Editing a nanobody against a putative quinol monooxygenase

The surface that this nanobody covered on its target, a putative quinol monooxygenase from Rhodobacterales, ran across helices, strands and neighbouring loops. It mixed hydrophobic side chains with acidic and basic ones.

Target sequence: MTEFCISAGIEATGVLPLAETEALLAGLVRATATEPGCIAFEIRQSLEDPRKFTLWERWTSEAALKAHYDYPHTRHVLETGATRVVYIEKLGAIGQAVPAPAQE

Starting nanobody sequence: QVQLVESGGGLVQAGGSLRLSCTASGRTSSINVYAWFRQAPGKEREFLATVSWSTGRTYYMDSVKGRFTISRDKGKNTVYLQMDSLKPEDTAVYYCTAQKFGIDYQEYWGQGTQVTVSS

All structures here were predicted by computer, and all outcomes were calculated from their interfaces rather than measured. Numbering is sequential along each chain and follows no antibody scheme.

At the start, the binder's CDR3 loop laid Phe101 against target Leu78, Ile103 against target Glu62, Leu65, Lys66 and Lys90, and Tyr105 against target Val85 and Ile88. Binder Phe37 and Glu107 met target Arg84, while binder Val33, Ser52 and Tyr59 gathered around target Glu79 and Thr80. The binder's framework residues Phe47 and Met61 covered the target loop from Thr13 to Val15. Each mutant of the binder was made from, and compared with, the current lead, meaning the best design up to that point.

1. With Val33→Ser in place, the target was predicted to be engaged about as well as by the starting design, which remained the lead. In CDR1, valine had rested against target Glu79, whereas the smaller serine made no lasting contact. That contact apparently contributed little.

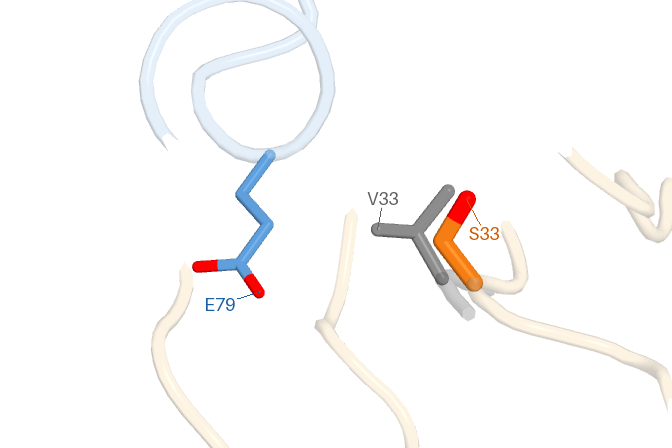
Val33→Ser beside target Glu79, with the old side chain in gray, the new one in orange and the target in blue. These views use one predicted model apiece and draw its polar contacts as dashes; the text goes by what most predictions agree on, which may be fewer bonds.

2. Under Gly102→Tyr, the modelled interface became far weaker. This CDR3 glycine had only grazed target Tyr69 and Ile88, and the mutant could not be placed reliably on the target. Glycine takes little room and allows unusual backbone angles, so a large ring may have crowded or reshaped the loop.

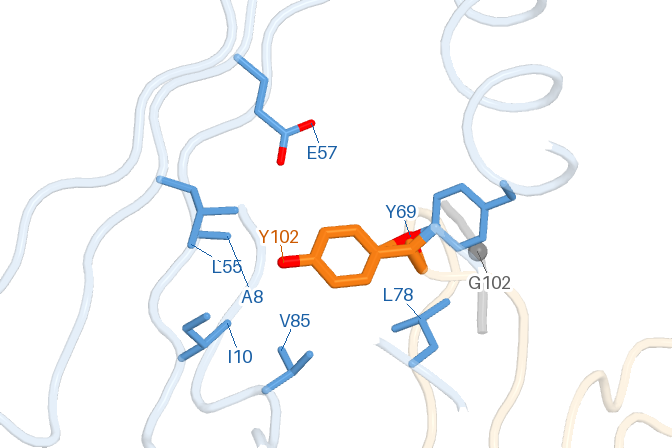
Gly102→Tyr among target residues including Tyr69, Leu78 and Val85.

3. The combination of Gly102→Asn, Ile103→Val and Glu107→Asp was worth a look because it greatly impaired predicted binding. These CDR3 edits replaced the glycine, trimmed the isoleucine lying against target Leu65 and its neighbours, and shortened the acid paired with target Arg84. No dependable binding arrangement emerged, and the loss could not be assigned to any one edit.

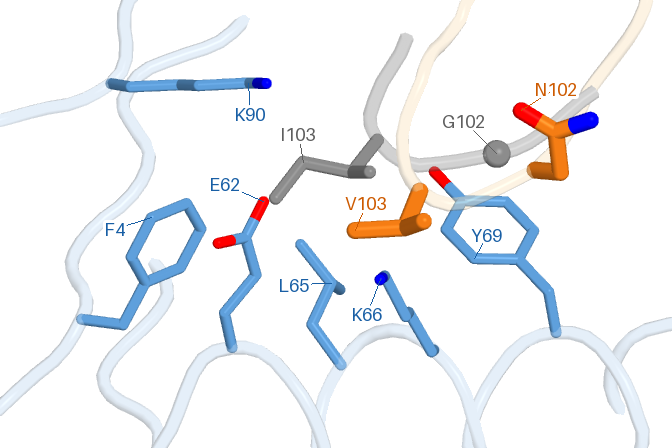
Ile103→Val and Gly102→Asn with target Phe4, Glu62, Leu65, Lys66, Tyr69 and Lys90.

4. Tyr105→Ser weakened predicted binding. The CDR3 tyrosine had covered Val85 and Ile88, two hydrophobic strand residues of the target, and without it the binder's placement became uncertain. Serine was probably too small and polar to cover that patch.

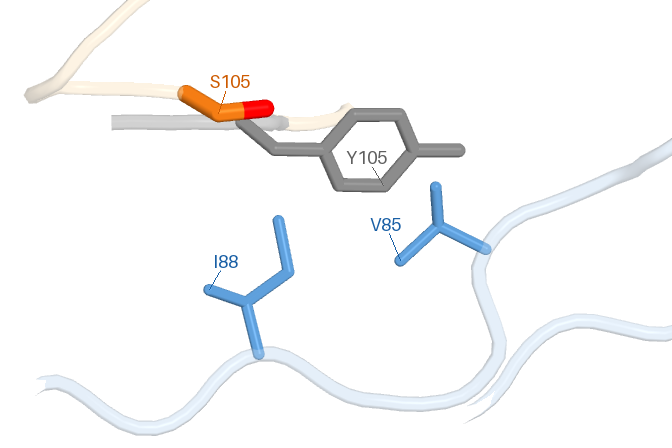
Tyr105→Ser with target Val85 and Ile88.

5. With Ser52→Val in place, the target was predicted to be engaged better than by the current lead. In CDR2, serine had both touched target Glu79 and hydrogen-bonded to it; valine kept the contact without the bond. A hydrogen bond that competes with water can be worth little, and valine may have fitted better against the glutamate's carbon chain. This mutant became the lead.

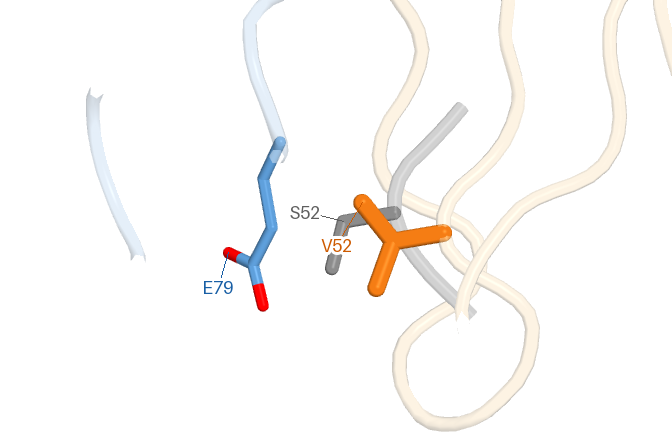
Ser52→Val with target Glu79.

6. Under Gln99→Glu, the computed interface became far weaker. The CDR3 glutamine had made no persistent contact with the target, and the mutant's position was unresolved, so contacts did not explain the loss. The added negative charge might have disturbed the loop.

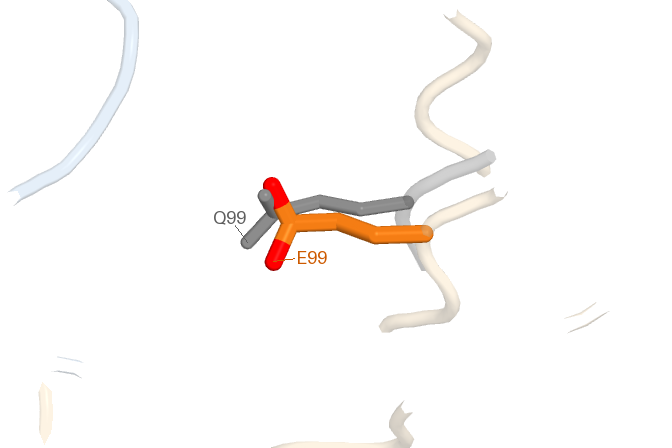
Gln99→Glu, with no target residue near enough to be drawn.

7. Asn32→Asp, Phe101→Leu and Gly102→Tyr together merited attention because they severely impaired predicted binding. Binder Asn32 in CDR1 had brushed target Arg75, Phe101 had leaned on target Leu78 and Glu79, and Gly102 had skimmed target Tyr69. The mutant had no trustworthy placement. Gly102→Tyr had been damaging alone and might have sufficed here, but the other edits were not isolated.

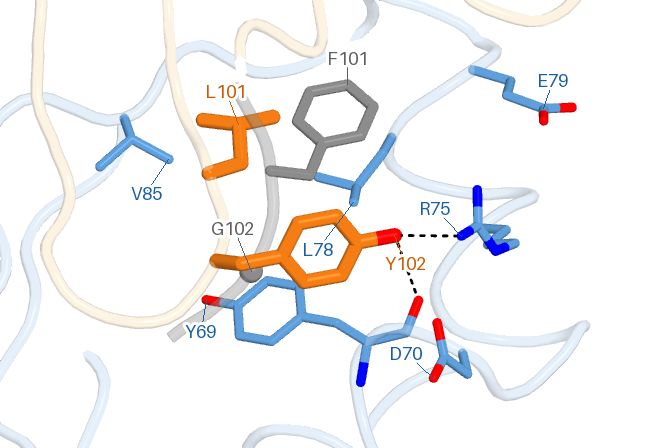
Phe101→Leu and Gly102→Tyr among target residues including Tyr69, Arg75, Leu78 and Glu79.

8. Val33→Trp, Thr50→Phe and Phe101→Tyr together weakened predicted binding greatly. Binder Val33 and Phe101 had both contacted target Glu79, while Thr50 in CDR2 had lightly touched target Glu79, Thr80 and Gly81. The mutant could not be positioned with confidence. Enlarging all three side chains may have overcrowded the same stretch of surface.

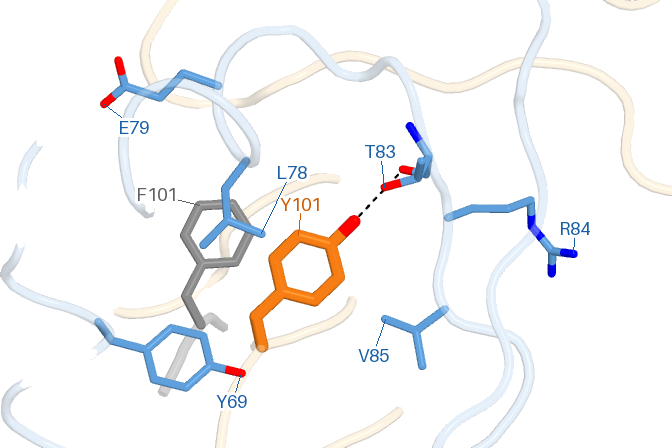
Phe101→Tyr among target residues including Tyr69, Leu78 and Glu79.

9. With Phe101→Trp in place, the modelled binder engaged the target better than the current lead did. Tryptophan kept the contacts with target Leu78 and Glu79 and also reached target Tyr69 and Arg75. Its broad ring suits aromatic and arginine neighbours, and the wider coverage apparently outweighed a lost hydrogen bond from the backbone of binder Ile103 to target Lys90. The edit joined Val52 in the lead.

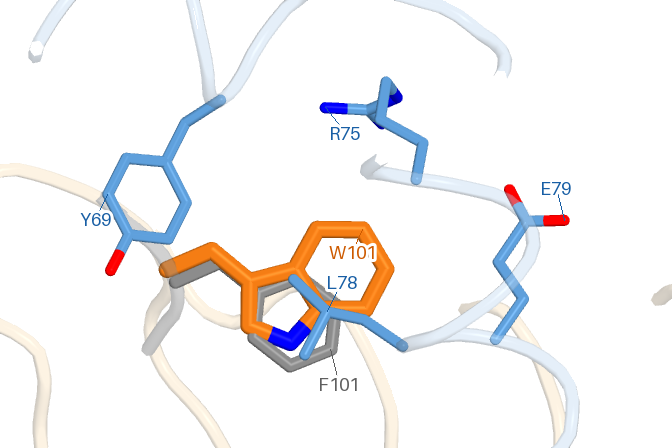
Phe101→Trp with target Tyr69, Arg75, Leu78 and Glu79.

10. Under Glu107→Ala, the predicted interface became weaker. The CDR3 glutamate had formed a salt bridge with target Arg84, whereas the short, uncharged alanine found no regular partner. Losing that charge pair was the likely cause.

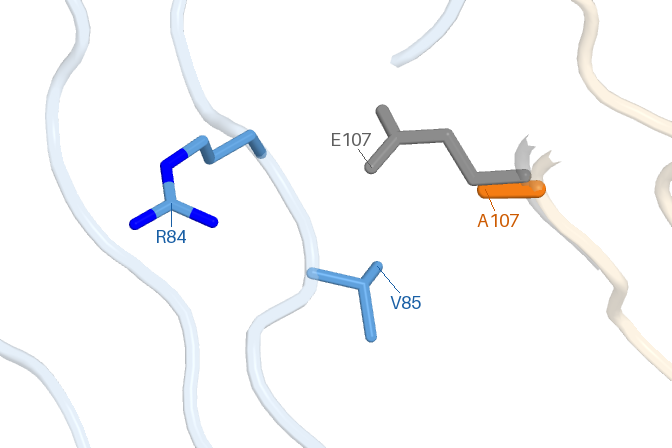
Glu107→Ala with target Arg84 and Val85.

11. Val33→Ser, now alongside Val52 and Trp101, was worth a second look because it hardly moved predicted binding. Valine's faint contact with target Glu79 disappeared, as did the contacts of binder Phe47 with target Gly81 and binder Trp101 with target Tyr69. None of these seemed essential, and the current lead was retained.

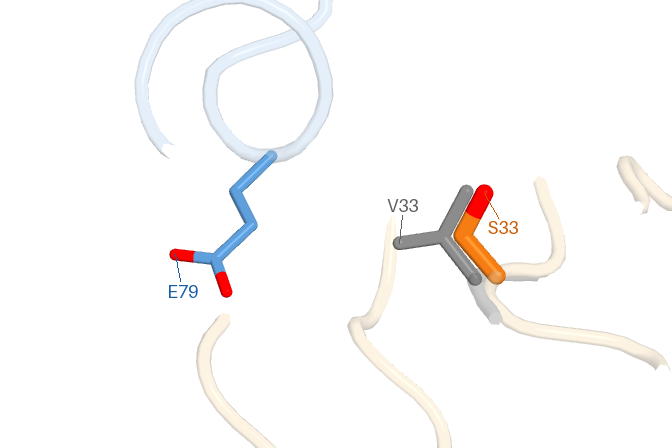
Val33→Ser with target Glu79.

12. Gly102→Tyr, repeated on the current lead, weakened predicted binding. Glycine's slight touch on target Tyr69 was lost, and tyrosine gained no stable contact in return. The penalty was smaller than in mutant 2, but again suggested that the loop needed glycine's compactness or flexibility.

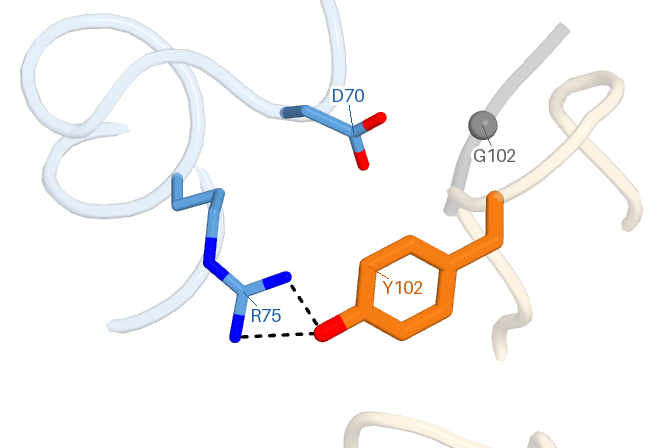
Gly102→Tyr with target Asp70 and Arg75, the old binder laid onto the new pose.

13. With Tyr105→Val in place, the target was predicted to be engaged far worse than by the current lead. Valine met target Tyr69 instead of Val85 and Ile88, and binder Phe47 lost target Gly81. Taken with the serine mutant, this suggested that position 105 needed the reach and breadth of a ring, with hydrophobicity alone being insufficient.

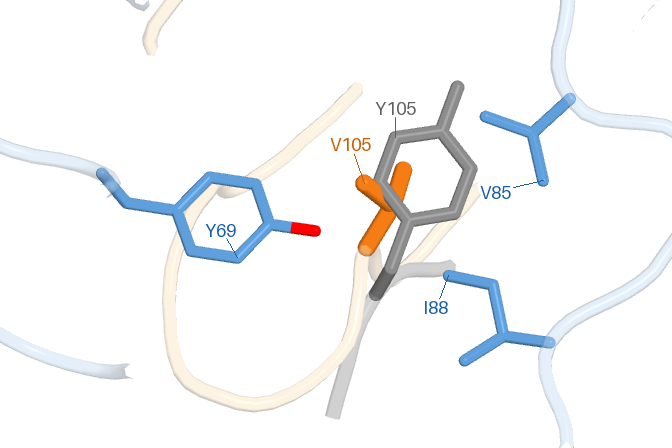
Tyr105→Val with target Tyr69, Val85 and Ile88.

14. Under Tyr59→Gln, the computed interface became neither clearly stronger nor weaker. The CDR2 tyrosine had lain against target Glu79 and Thr80, and glutamine kept only Thr80. Binder Phe47 lost target Gly81, while the backbone of binder Ile103 regained its hydrogen bond to target Lys90, perhaps in compensation. The edit was not carried forward.

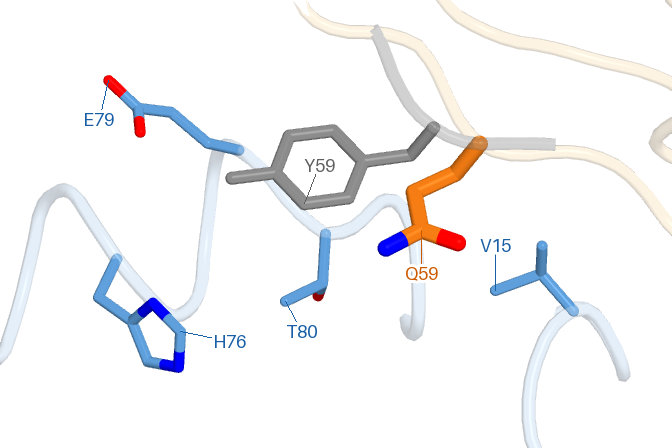
Tyr59→Gln with target Val15, His76, Glu79 and Thr80.

15. Tyr59→Ile deserved a look because it sharply impaired predicted binding. Isoleucine kept target Thr80 and exchanged target Glu79 for Val15, while binder Phe47 lost target Gly81. The glutamine mutant had tolerated the same losses, so they did not explain the drop. Isoleucine branches next to the backbone, a shape that may have fitted poorly here.

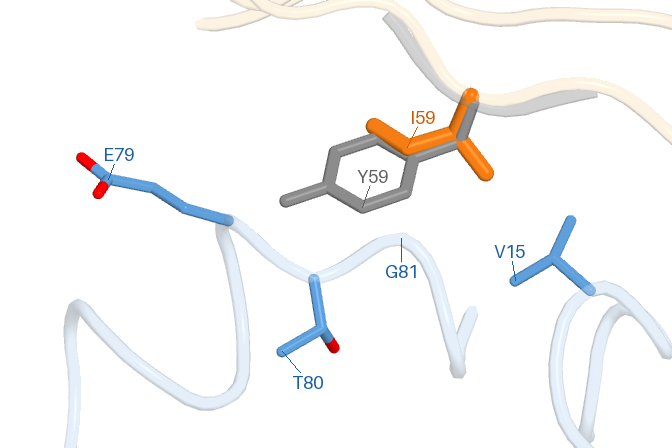
Tyr59→Ile with target Val15, Glu79, Thr80 and Gly81, the old binder laid onto the new pose.

16. Tyr59→Glu weakened predicted binding. Like glutamine, glutamate kept only target Thr80, and binder Phe47 again lost target Gly81, although binder Arg57 now reached target Glu79. Since the similarly shaped glutamine had been tolerated, a negative charge near target Glu79 was a plausible cause.

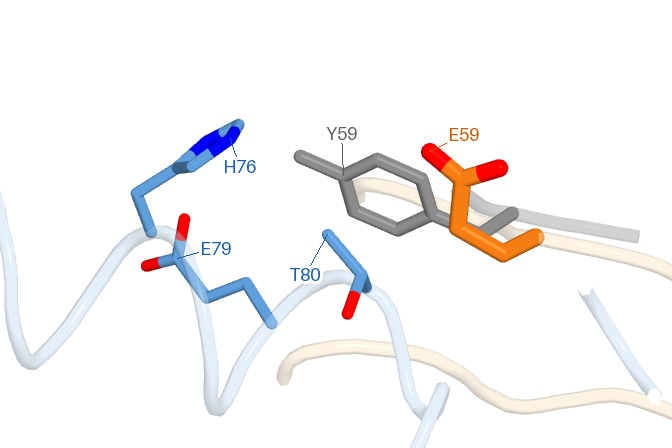
Tyr59→Glu with target His76, Glu79 and Thr80.

17. With Val33→Ser, Arg57→Lys and Thr58→Ala in place, the target was predicted to be engaged better than by the current lead. None of the new side chains held a steady contact, nor had the old ones at CDR2 positions 57 and 58. Binder Phe47 lost target Gly81 and binder Trp101 lost target Tyr69, so contacts left the gain unexplained. Val33→Ser alone had been neutral, which suggested a role for one or both CDR2 edits. All three were carried forward.

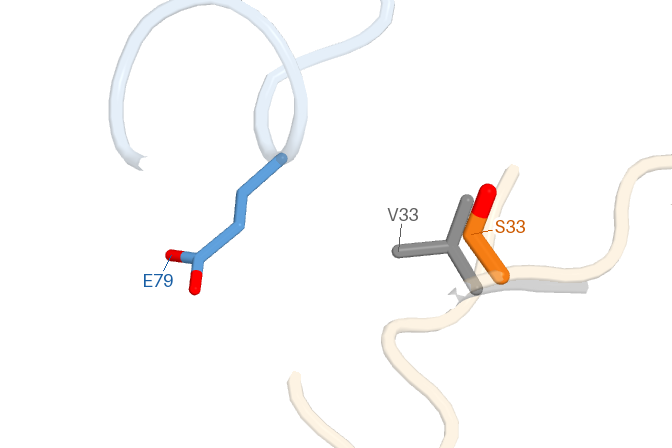
Val33→Ser with target Glu79.

18. Under Tyr59→Thr, Trp101→Tyr and Gly102→Val, the modelled interface became far weaker. Binder Tyr59 had covered target Glu79 and Thr80, Trp101 had spanned target Arg75, Leu78 and Glu79, and Gly102 had just reached target Tyr69. No reliable complex emerged. Branching at 59, a smaller ring at 101 and the loss of glycine could each have contributed.

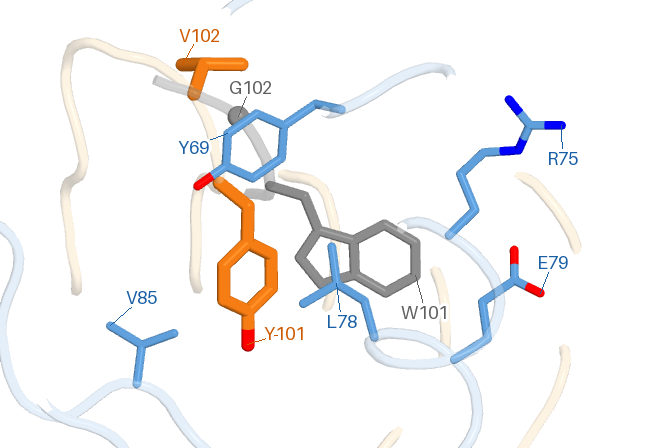
Trp101→Tyr and Gly102→Val with target Tyr69, Arg75, Leu78, Glu79 and Val85.

The best design overall was mutant 17, carrying Val33→Ser, Ser52→Val, Arg57→Lys, Thr58→Ala and Phe101→Trp. Its predicted binding was far better than that of the starting nanobody, and its interface was modelled with moderate confidence.

Final nanobody sequence: QVQLVESGGGLVQAGGSLRLSCTASGRTSSINSYAWFRQAPGKEREFLATVVWSTGKAYYMDSVKGRFTISRDKGKNTVYLQMDSLKPEDTAVYYCTAQKWGIDYQEYWGQGTQVTVSS

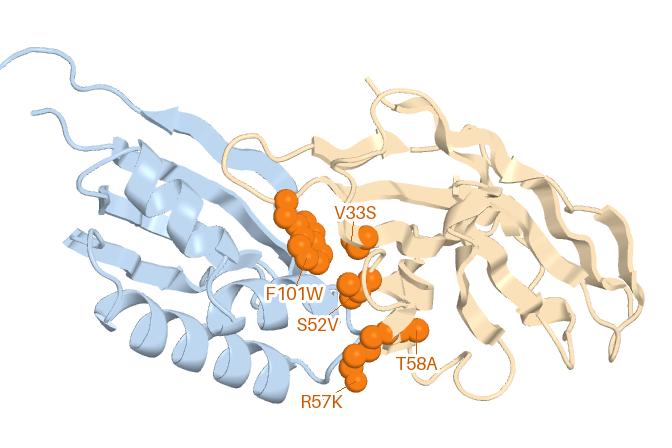
The whole final complex, with the target in pale blue, the binder in pale orange and the side chains that differ from the start as orange spheres.

For this target, the predictions favored a binder anchored by CDR3: tryptophan at 101 across target Arg75, Leu78 and Glu79, a large ring such as tyrosine at 105 over target Val85 and Ile88, and glutamate at 107 opposite target Arg84. In CDR2 they preferred nonpolar valine to serine at 52 beside target Glu79, and accepted tyrosine or neutral glutamine at 59 beside target Thr80. Binder position 33 took valine or serine, while Lys57 and Ala58 were supported only as part of a combined edit.

Other contacts in the final model were never tested singly. Binder Ile103 sat against target Phe4, Glu62, Leu65 and Lys66, and binder Glu44 and Asp104 formed salt bridges with target Arg51 and Lys90, respectively. In the binder's framework, Phe37 still met target Arg84, and Phe47 and Met61 still covered the target loop around Val15.

In the binder, the predictions disfavored replacing Gly102 with a bulky residue, shrinking Tyr105, removing the acid at 107, placing glutamate at 59 or 99, putting isoleucine at 59, and enlarging several side chains at once around target Glu79.